Biochemist: Which surface of the target does this antibody Fv cover? These are the starting sequences.

The target, DNA-directed RNA polymerase subunit Rpo5: MTQELLQNKLVPWHEIVLAPEKDQILKKYGLSQDRLPQLLRDDPIVQALEANRGDLIRIIRNSPTAGMSTYYRIVE

The antibody: VH: QVQLQQWGAGLLKPSETLSLTCAVYGGSLSGKIWSWIRQPPGKGLEWIGEITRRGTTNYNPSLKSRVTMSVDTSKNQFSLKVSSVTAADTAVYFCARIEYLNGPMDVWGKGTTVTVSS VL: QSVLTQPPSASGTPGQRVSISCSGSSSDFADSFVWWYQQLPGTAPKLLIFLNNRRPSGVPDRFSGSKSGTSASLAISGLRSEDEADYYCAAGGASLGEWVFGTGTKVTVL

The predicted pose of the binder on its target:
């Protein structure tokens, strides 16, 4: 992880979704992990989280006008 | 559940180097960010800096010239050094875990009182 | 340097509602999440609210948070004597890449 990423405090919240909840989310949205949008293995966020291939990442973005939004990516 | 245990010398003379260590129990250093925060007597909280398992650091700009943090992965520990201390460095020092990038300090050590004598 | 301004004190009697404001002057605060920490006397701070309004496991639902633009608020409903503590907001200071704590609010239960 580069120091520049660590210093950028406006990067959206990224968290790893653990297996029990991961399966619930995939089922709820009718998704297989093969079809989700991806985060590449060399993405600085993936390296910062020390995430592994196949991990489901939940991303939460704050907007002062639109409120909070949540979306998902799979680590490749 | 993750617990943090911290220790270090509590009484220093001016110009000495403050050195504190924090050990992580019940969890790994991986995927988290590890931080130090201080609180002068009767005052608020001041973030000192943070470090990753791989040694990438980010320091409070006002302290950066005197602060060094390090990690020892074999011992599951991280450490703080503050050089050239003065009375202004008298504070309770806390270690804390930051959950994910840009997350909150979600687990805290109990604090170590550091007094810099005259 | 972002400064997060809080009232220095707040008070109430048991059962009342107490609100604590947290104000940032920068546009960086408007885009940031706010965190709240409780510090009981003689103890380390404890995470109370994260992502503006979420409670960690074990935090009673009488604690609630909100954020709108450059202002955030922590509310304690049904005030209890064990709530007597210092409360700090915090946010990322994007201009300098630092964590910034609020000035702190001492809550007294009368």
């Amino acid at each position: 992880m580069t120091q520049e990423l660590l210093q950028n405090k406006l990067v959206p919240w990224h968290e790893i979704v653990l297996a029990p909840e991961k399966d619930q989310i995939l089922k709820k949205y009718g998704l297989s992990q093969d079809r989700l949008p991806q985060l590449l293995r060399d993405d600085p966020i993936v390296q910062a989280l020390e995430a592994n291939r196949g991990d489901l990442i939940r991303i939460i973005r704050n907007s002062p006008t639109a409120g909070m939004s949540t979306y998902y990516r799979i680590v490749e | 559940q993750v617990q943090l245990q911290q220790w270090g010398a509590g009484l220093l003379k001016p110009s000495e180097t403050l050195s504190l260590t924090c050990a992580v129990y019940g969890g790994s250093l991986s995927g988290k960010i590890w931080s130090w925060i201080r609180q002068p007597p009767g005052k608020g909280l001041e973030w000192i800096g943070e470090i990753t398992r791989r040694g990438t650091t980010n320091y409070n700009p006002s302290l950066k010239s005197r602060v060094t943090m390090s990690v020892d992965t074999s011992k599951n520990q991280f450490s703080l050094k503050v050089s050239s201390v003065t009375a202004a460095d008298t504070a309770v020092y806390f270690c804390a875990r930051i959950e994910y990038l840009n997350g909150p300090m979600d687990v805290w050590g109990k604090g170590t009182t550091v007094t810099v004598s005259s | 340097q972002s400064v997060l301004t809080q009232p220095p004190s707040a008070s109430g009697t048991p059962g009342q509602r107490v609100s604590i404001s947290c104000s940032g002057s920068s546009s960086d605060f408007a885009d940031s999440f706010v965190w709240w920490y409780q510090q009981l006397p003689g103890t380390a701070p404890k995470l109370l609210i994260f992502l503006n309004n979420r409670r960690p496991s074990g935090v009673p639902d009488r604690f609630s948070g909100s954020k709108s633009g450059t202002s955030a608020s922590l509310a304690i409903s049904g005030l209890r004597s064990e709530d007597e503590a210092d409360y700090y907001c915090a946010a990322g200071g994007a201009s300098l890449g630092e964590w910034v704590f609020g000035t702190g609010t001492k809550v007294t239960v009368l």

Structural biologist: It covers the target's N-terminal helix and following loop, including Leu6 and Lys9, a strand surface around Trp13 and Ile60, and the stretches around Glu50 and Asn62. Numbering is sequential along each chain, not an antibody scheme. All structures and binding changes here are computed predictions, not measurements.

Biochemist: The first round is heavy Arg53Ile/light Glu98Arg. What do the original residues touch?

Structural biologist: Heavy Arg53 forms a salt bridge with target Glu50, and light Glu98 grazes target Lys9. The pair is expected to hurt. No reliable bound structure emerges, but losing the bridge or bringing a positive charge near the lysine could each contribute.

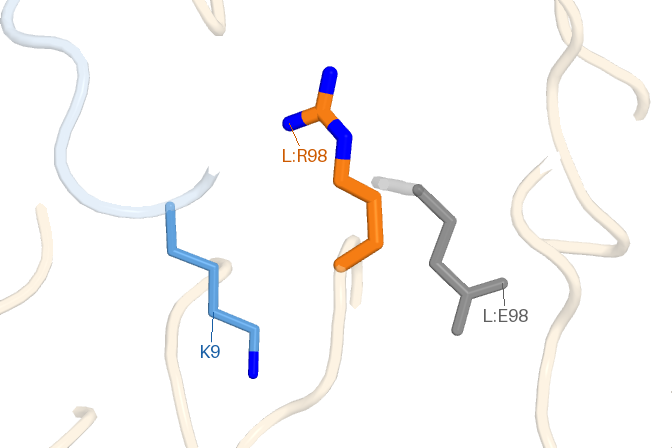
Light Glu98Arg near target Lys9, with the old side chain gray, the new one orange and the target blue. Only one of the repeated predictions is pictured each time, with dashes for its possible hydrogen bonds; the discussion ignores those that don't recur across predictions.

Biochemist: What about heavy Glu50Ile?

Structural biologist: Heavy Glu50 makes a salt bridge with target Lys9, and replacing it is predicted to be harmful. The variant's placement is uncertain, though isoleucine cannot give the lysine a charged partner, which probably matters.

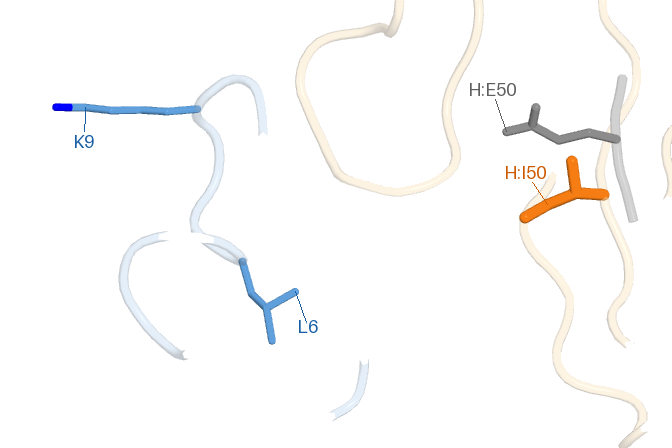
Heavy Glu50Ile beside target Leu6 and Lys9.

Biochemist: And light Phe33Ser?

Structural biologist: That ring lies against target Ile60, Arg61, Asn62 and Met68. The mutation is expected to hurt badly. There is no dependable model of the new contacts, but a small polar serine presumably leaves much of this patch uncovered.

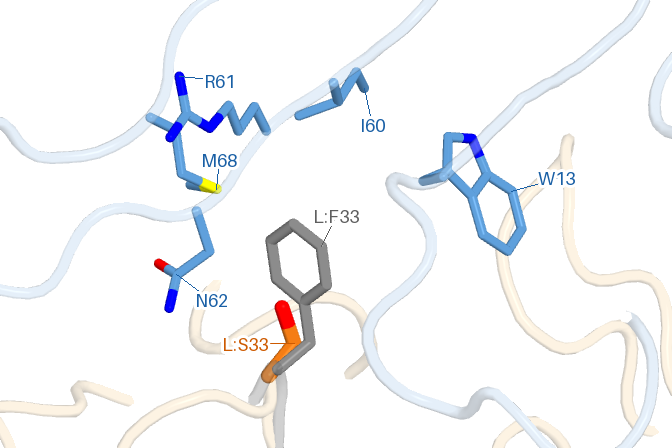
Light Phe33Ser, overlaid on the earlier design's pose, with target Trp13, Ile60, Asn62 and Met68.

Biochemist: How does light Ala94Ser/Gly97Asn fare?

Structural biologist: Light Ala94 rests on target Leu10, while light Gly97 skims target Gln7 and Lys9. The combination is predicted to be harmful, and its binding geometry is unresolved. A hydroxyl may suit the leucine poorly, or asparagine may disturb the loop.

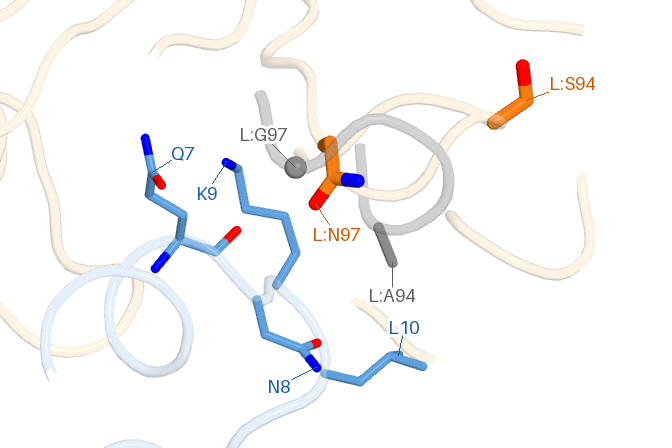
Light Ala94Ser/Gly97Asn with target Gln7, Asn8, Lys9 and Leu10.

Biochemist: Next is heavy Arg53Gly/light Leu51Phe.

Structural biologist: Heavy Arg53 pairs with target Glu50, and light Leu51 contacts target Trp13. This round is predicted to be very harmful, with no trustworthy complex to inspect. Glycine cannot keep the salt bridge and phenylalanine might crowd the tryptophan, but their effects cannot be separated.

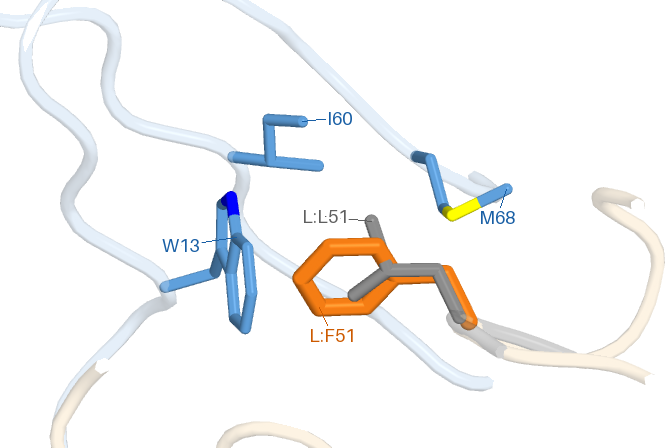
Light Leu51Phe, overlaid on the earlier design's pose, with target Trp13, Ile60 and Met68.

Biochemist: What happens with light Gly93Lys?

Structural biologist: The glycine only brushes target Lys9. The mutation is predicted to be harmless but no help, so the starting design remains the current lead. The lysine stays equally peripheral, which may explain the tolerance. Heavy Asn58 and Leu101 gain contacts with target Gln7 and Met1, respectively, without evident benefit.

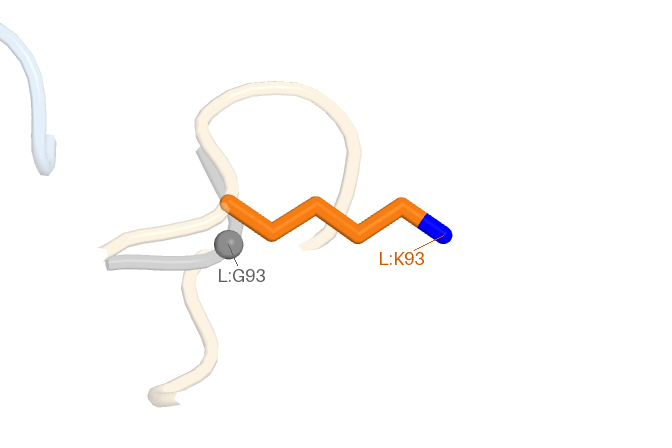
Light Gly93Lys, with no target residue close enough to be drawn.

Biochemist: And light Asp31Tyr/Gly93Asp?

Structural biologist: Light Asp31 hydrogen-bonds through its backbone to target Asn62, and light Gly93 is that same peripheral glycine. The modelled interface improves greatly, making this the current lead. The tyrosine lies against target Ser63 and Pro64, and light Ala30 also reaches that proline, although light Asn52 loses its hydrogen bond to target Asn62. The new aspartate hardly touches target Lys9. Aromatic packing on proline is a plausible explanation, but neither mutation is tested alone.

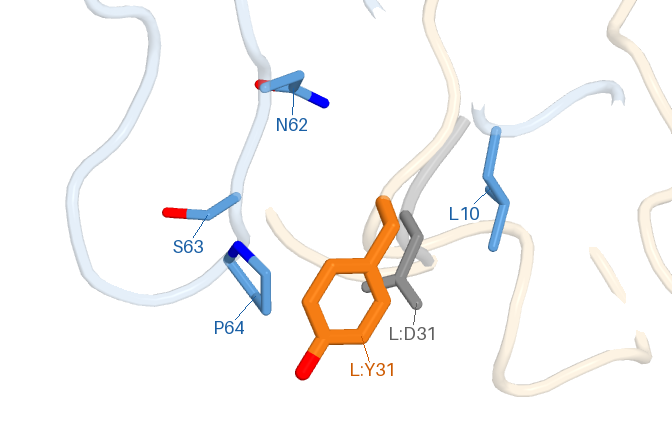
Light Asp31Tyr with target Leu10, Asn62, Ser63 and Pro64.

Biochemist: On that background, what does light Gly97Asp do?

Structural biologist: The glycine sits at the fringe of target Gln7 and Lys9. Replacing it is expected to hurt. Aspartate gains a salt bridge to target Lys9, and light Arg54 gains one to target Glu15, but heavy Gly31 and Arg53 both let go of target Glu50. The losses elsewhere may outweigh the new charge pairs.

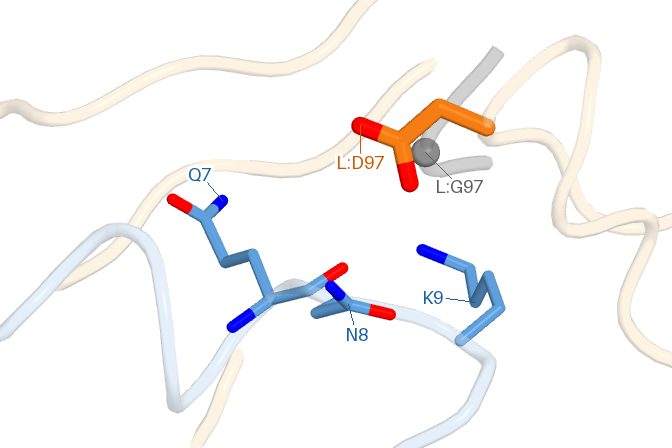
Light Gly97Asp beside target Gln7, Asn8 and Lys9.

Biochemist: How about heavy Asn102Phe/light Asn52Thr?

Structural biologist: Heavy Asn102 hydrogen-bonds to the backbone of target Asn8 and Val11 and leans on target Lys9. Light Asn52 now only grazes target Asn62 and Met68. The pair is predicted to be strongly harmful. The new contacts are uncertain, though a phenyl ring may be too bulky so near the target backbone.

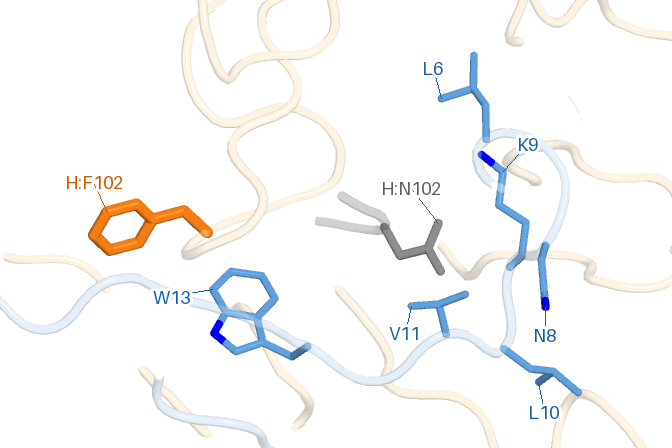
Heavy Asn102Phe, overlaid on the earlier design's pose, with target Asn8, Lys9 and Val11.

Biochemist: Then comes heavy Ser30Arg/Thr56Ile.

Structural biologist: Heavy Ser30 scarcely reaches target Glu50, while heavy Thr56 touches target Gln3 and hydrogen-bonds to the backbone of target Met1. The modelled interface improves, and both mutations are kept. The arginine forms a salt bridge with target Glu50 and a hydrogen bond to its backbone, and heavy Arg54 adds another bridge. Isoleucine packs against target Met1 and Gln3. Better charge matching, that packing or both could be responsible.

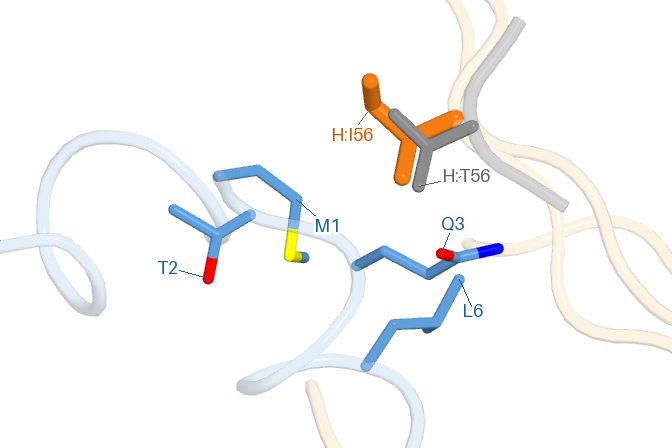
Heavy Thr56Ile with target Met1, Thr2, Gln3 and Leu6.

Biochemist: What about heavy Asn102Gly?

Structural biologist: The asparagine still holds the backbone of target Asn8 and Val11 and touches target Lys9. Its removal is predicted to be helpful, so glycine joins the current lead. It makes little contact itself, but heavy Thr52 now meets target Leu6, heavy Asn58 bonds to that leucine's backbone, and heavy Leu101 reaches target Val11. Dropping the side chain may let its neighbours settle closer, repaying the lost hydrogen bonds.

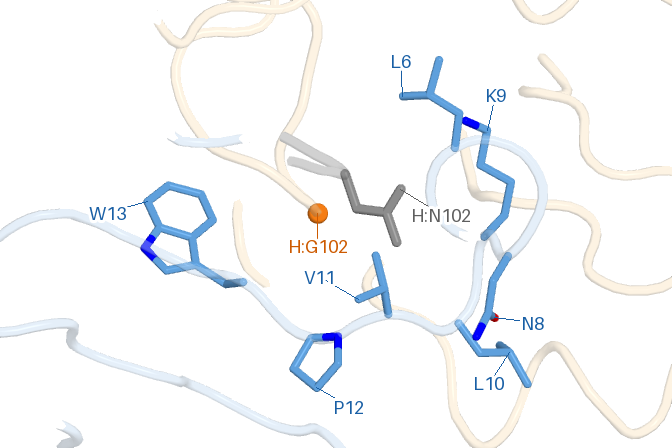
Heavy Asn102Gly with target Asn8, Lys9, Val11, Pro12 and Trp13.

Biochemist: And heavy Asn58Tyr/Leu101Trp?

Structural biologist: Besides that bond, heavy Asn58 packs against target Leu6 and Gln7. Heavy Leu101 nestles among target Leu5, Val11, His14 and Ile45, with a backbone-to-backbone bond to the histidine. The modelled interface deteriorates sharply. Tyrosine loses the asparagine's hydrogen bond, tryptophan shifts toward target Ala48 and Leu49, and heavy Ile33, Glu50 and Thr52 leave target Leu6. The larger rings may displace the heavy chain.

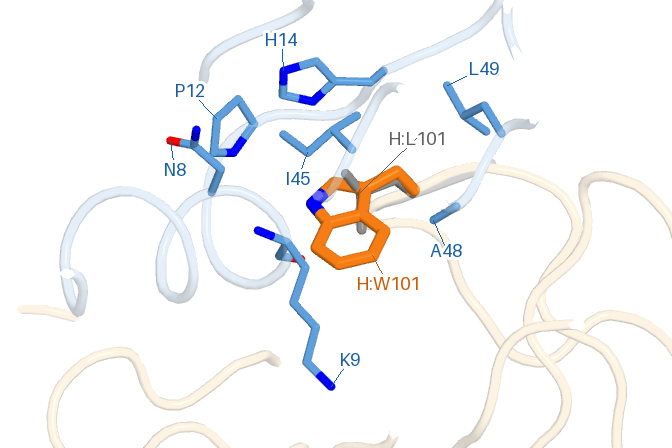
Heavy Leu101Trp with target His14, Ile45, Ala48 and Leu49.

Biochemist: How does heavy Asn58Arg/light Gly97Ala compare with the current lead?

Structural biologist: The asparagine holds target Leu6 and Gln7, and the glycine skims target Gln7 and Lys9. This round is expected to hurt. Arginine touches target Gln7 and Leu10, and alanine meets target Asn8 and Lys9. However, several contacts with target Leu6 disappear, as does the bridge from heavy Glu50 to target Lys9, which probably costs more than is gained.

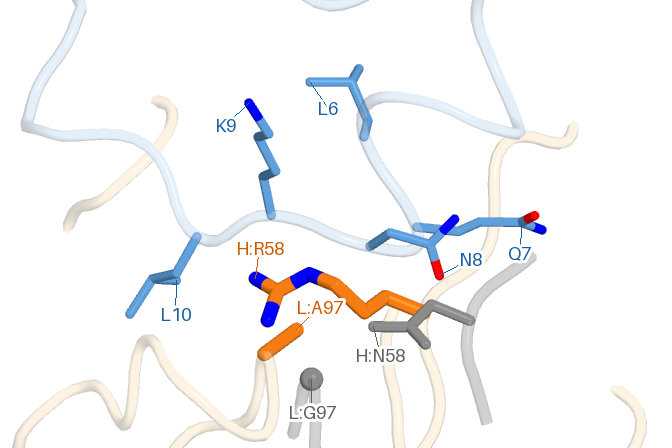
Heavy Asn58Arg/light Gly97Ala with target Leu6 through Leu10.

Biochemist: Next is heavy Tyr100Leu/light Phe33Tyr.

Structural biologist: Heavy Tyr100 covers target Trp13 and Glu15, and light Phe33 covers target Ile60 through Asn62, plus Met68. The modelled interface deteriorates greatly. Leucine keeps the same partners, while the new tyrosine hydrogen-bonds to the backbone of target Trp13 and Ile60. Heavy Asn58 and Leu101 lose their bonds to the target backbone, so accommodating the hydroxyl may shift the antibody, though the leucine could also be responsible.

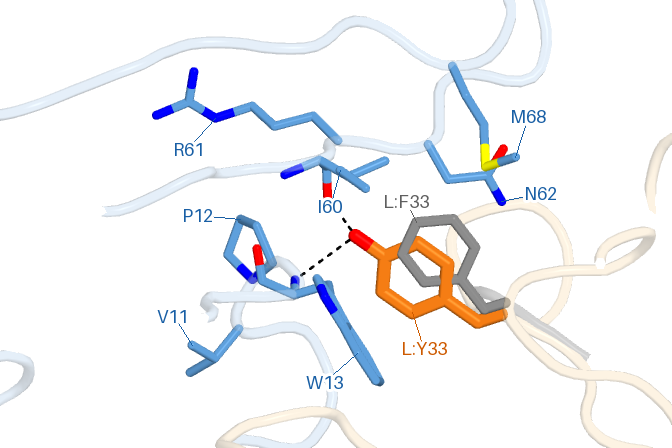
Light Phe33Tyr with target Pro12, Trp13, Ile60, Asn62 and Met68.

Biochemist: What does heavy Thr52Arg/light Leu51Met do?

Structural biologist: The threonine rests on target Leu6 and the leucine on target Trp13. The pair is expected to hurt severely. Arginine reaches target Gln3 and Ala48, and methionine adds target Ile60 and Met68. Heavy positions 33, 50 and 52 all lose their packing on target Leu6, a likely source of the penalty.

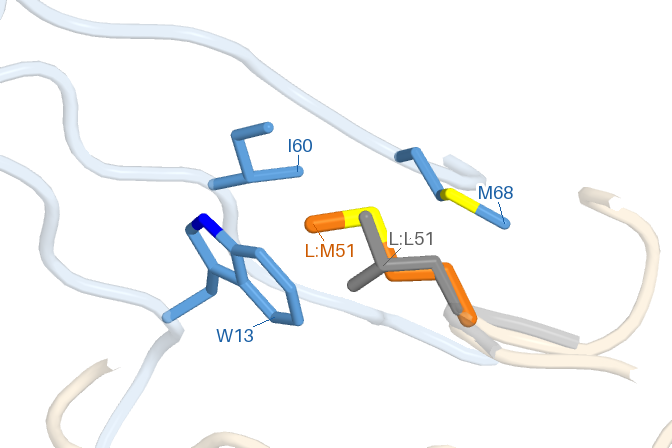
Light Leu51Met with target Trp13, Ile60 and Met68.

Biochemist: And heavy Thr57Ala/Leu101Thr?

Structural biologist: Heavy Thr57 bonds through its backbone to target Gln3, and heavy Leu101 sits among target Leu5, Val11, His14 and Ile45. The combination is predicted to be very harmful. Alanine preserves the backbone bond, but the new threonine makes only glancing contacts, which points to lost hydrophobic packing.

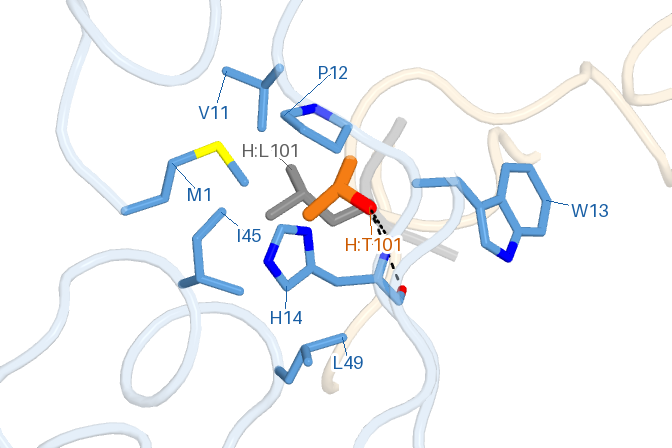
Heavy Leu101Thr with target Val11, Pro12, Trp13, His14 and Ile45.

Biochemist: What about heavy Leu101Ser alone?

Structural biologist: The leucine starts in that same pocket, and the modelled interface deteriorates steeply. Serine touches target Trp13 and bonds to the backbone of target His14, but the leucine's packing is gone, along with some contacts to target Glu50. This isolates the position and suggests that a hydrogen bond cannot replace a well-fitted nonpolar side chain here.

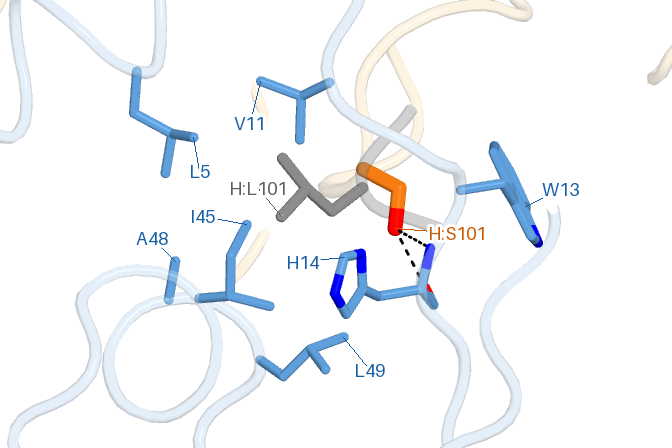
Heavy Leu101Ser with target Leu5, Val11, Trp13, His14 and Ile45.

Biochemist: How does heavy Glu50His fare?

Structural biologist: The glutamate lies against target Leu6 and pairs with target Lys9. The mutation is expected to hurt greatly. Histidine hardly reaches either, and heavy Thr52 also loses target Leu6. As with isoleucine here, the missing negative charge is a likely cause.

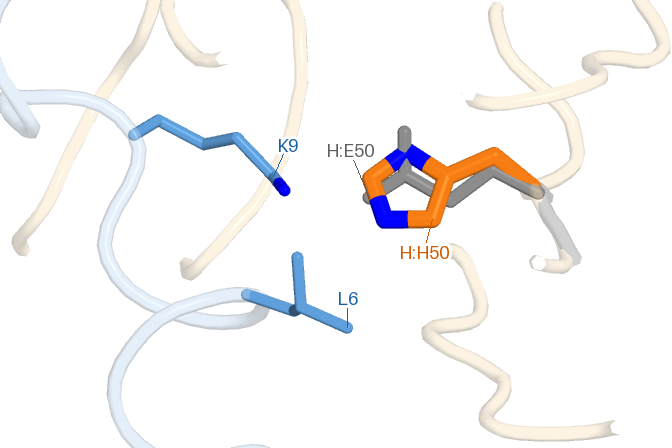
Heavy Glu50His beside target Leu6 and Lys9.

Biochemist: Which design comes out best overall?

Structural biologist: The one carrying heavy Ser30Arg/Thr56Ile/Asn102Gly and light Asp31Tyr/Gly93Asp, whose modelled interface improves greatly over the start.

Its sequence is: VH: QVQLQQWGAGLLKPSETLSLTCAVYGGSLRGKIWSWIRQPPGKGLEWIGEITRRGITNYNPSLKSRVTMSVDTSKNQFSLKVSSVTAADTAVYFCARIEYLGGPMDVWGKGTTVTVSS VL: QSVLTQPPSASGTPGQRVSISCSGSSSDFAYSFVWWYQQLPGTAPKLLIFLNNRRPSGVPDRFSGSKSGTSASLAISGLRSEDEADYYCAAGDASLGEWVFGTGTKVTVL

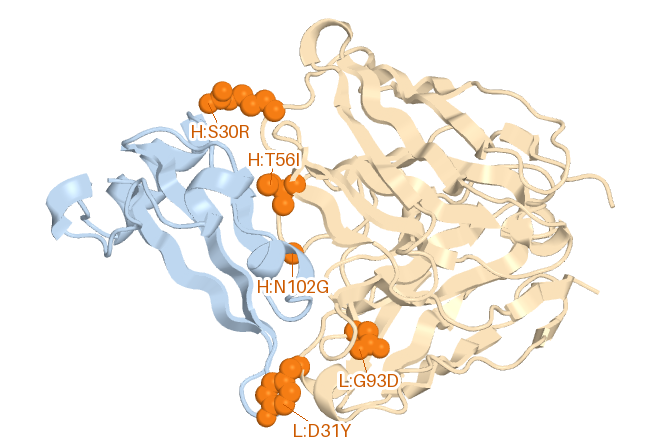
The whole final complex, with the target pale blue, the binder pale orange and side chains that differ from the start as orange spheres.

Biochemist: So what does this target want from a binder?

Structural biologist: The predictions favor a closely fitted nonpolar core: leucine at heavy 101 among target Leu5, Val11 and Ile45, phenylalanine at light 33 over target Ile60 and Met68, and heavy Tyr100 and light Leu51 against target Trp13. Around target Leu6, they favor compact residues such as heavy Thr52 and Asn58, with glycine at heavy 102 apparently leaving room.

They also favor matched charges, with heavy Glu50 facing target Lys9 and arginines at heavy 30, 53 and 54 around target Glu50. Light Tyr31 on target Pro64 and heavy Ile56 on target Gln3 cover the edges, though these, like heavy Arg30, are supported only by paired mutations.

The predictions argue against small polar residues at heavy 101 or light 33, removing the charge at heavy 50, and replacing light Gly97. Less directly, they disfavor bulk at heavy 52, 58, 101 and 102, and new contacts that come at the expense of the packing on target Leu6.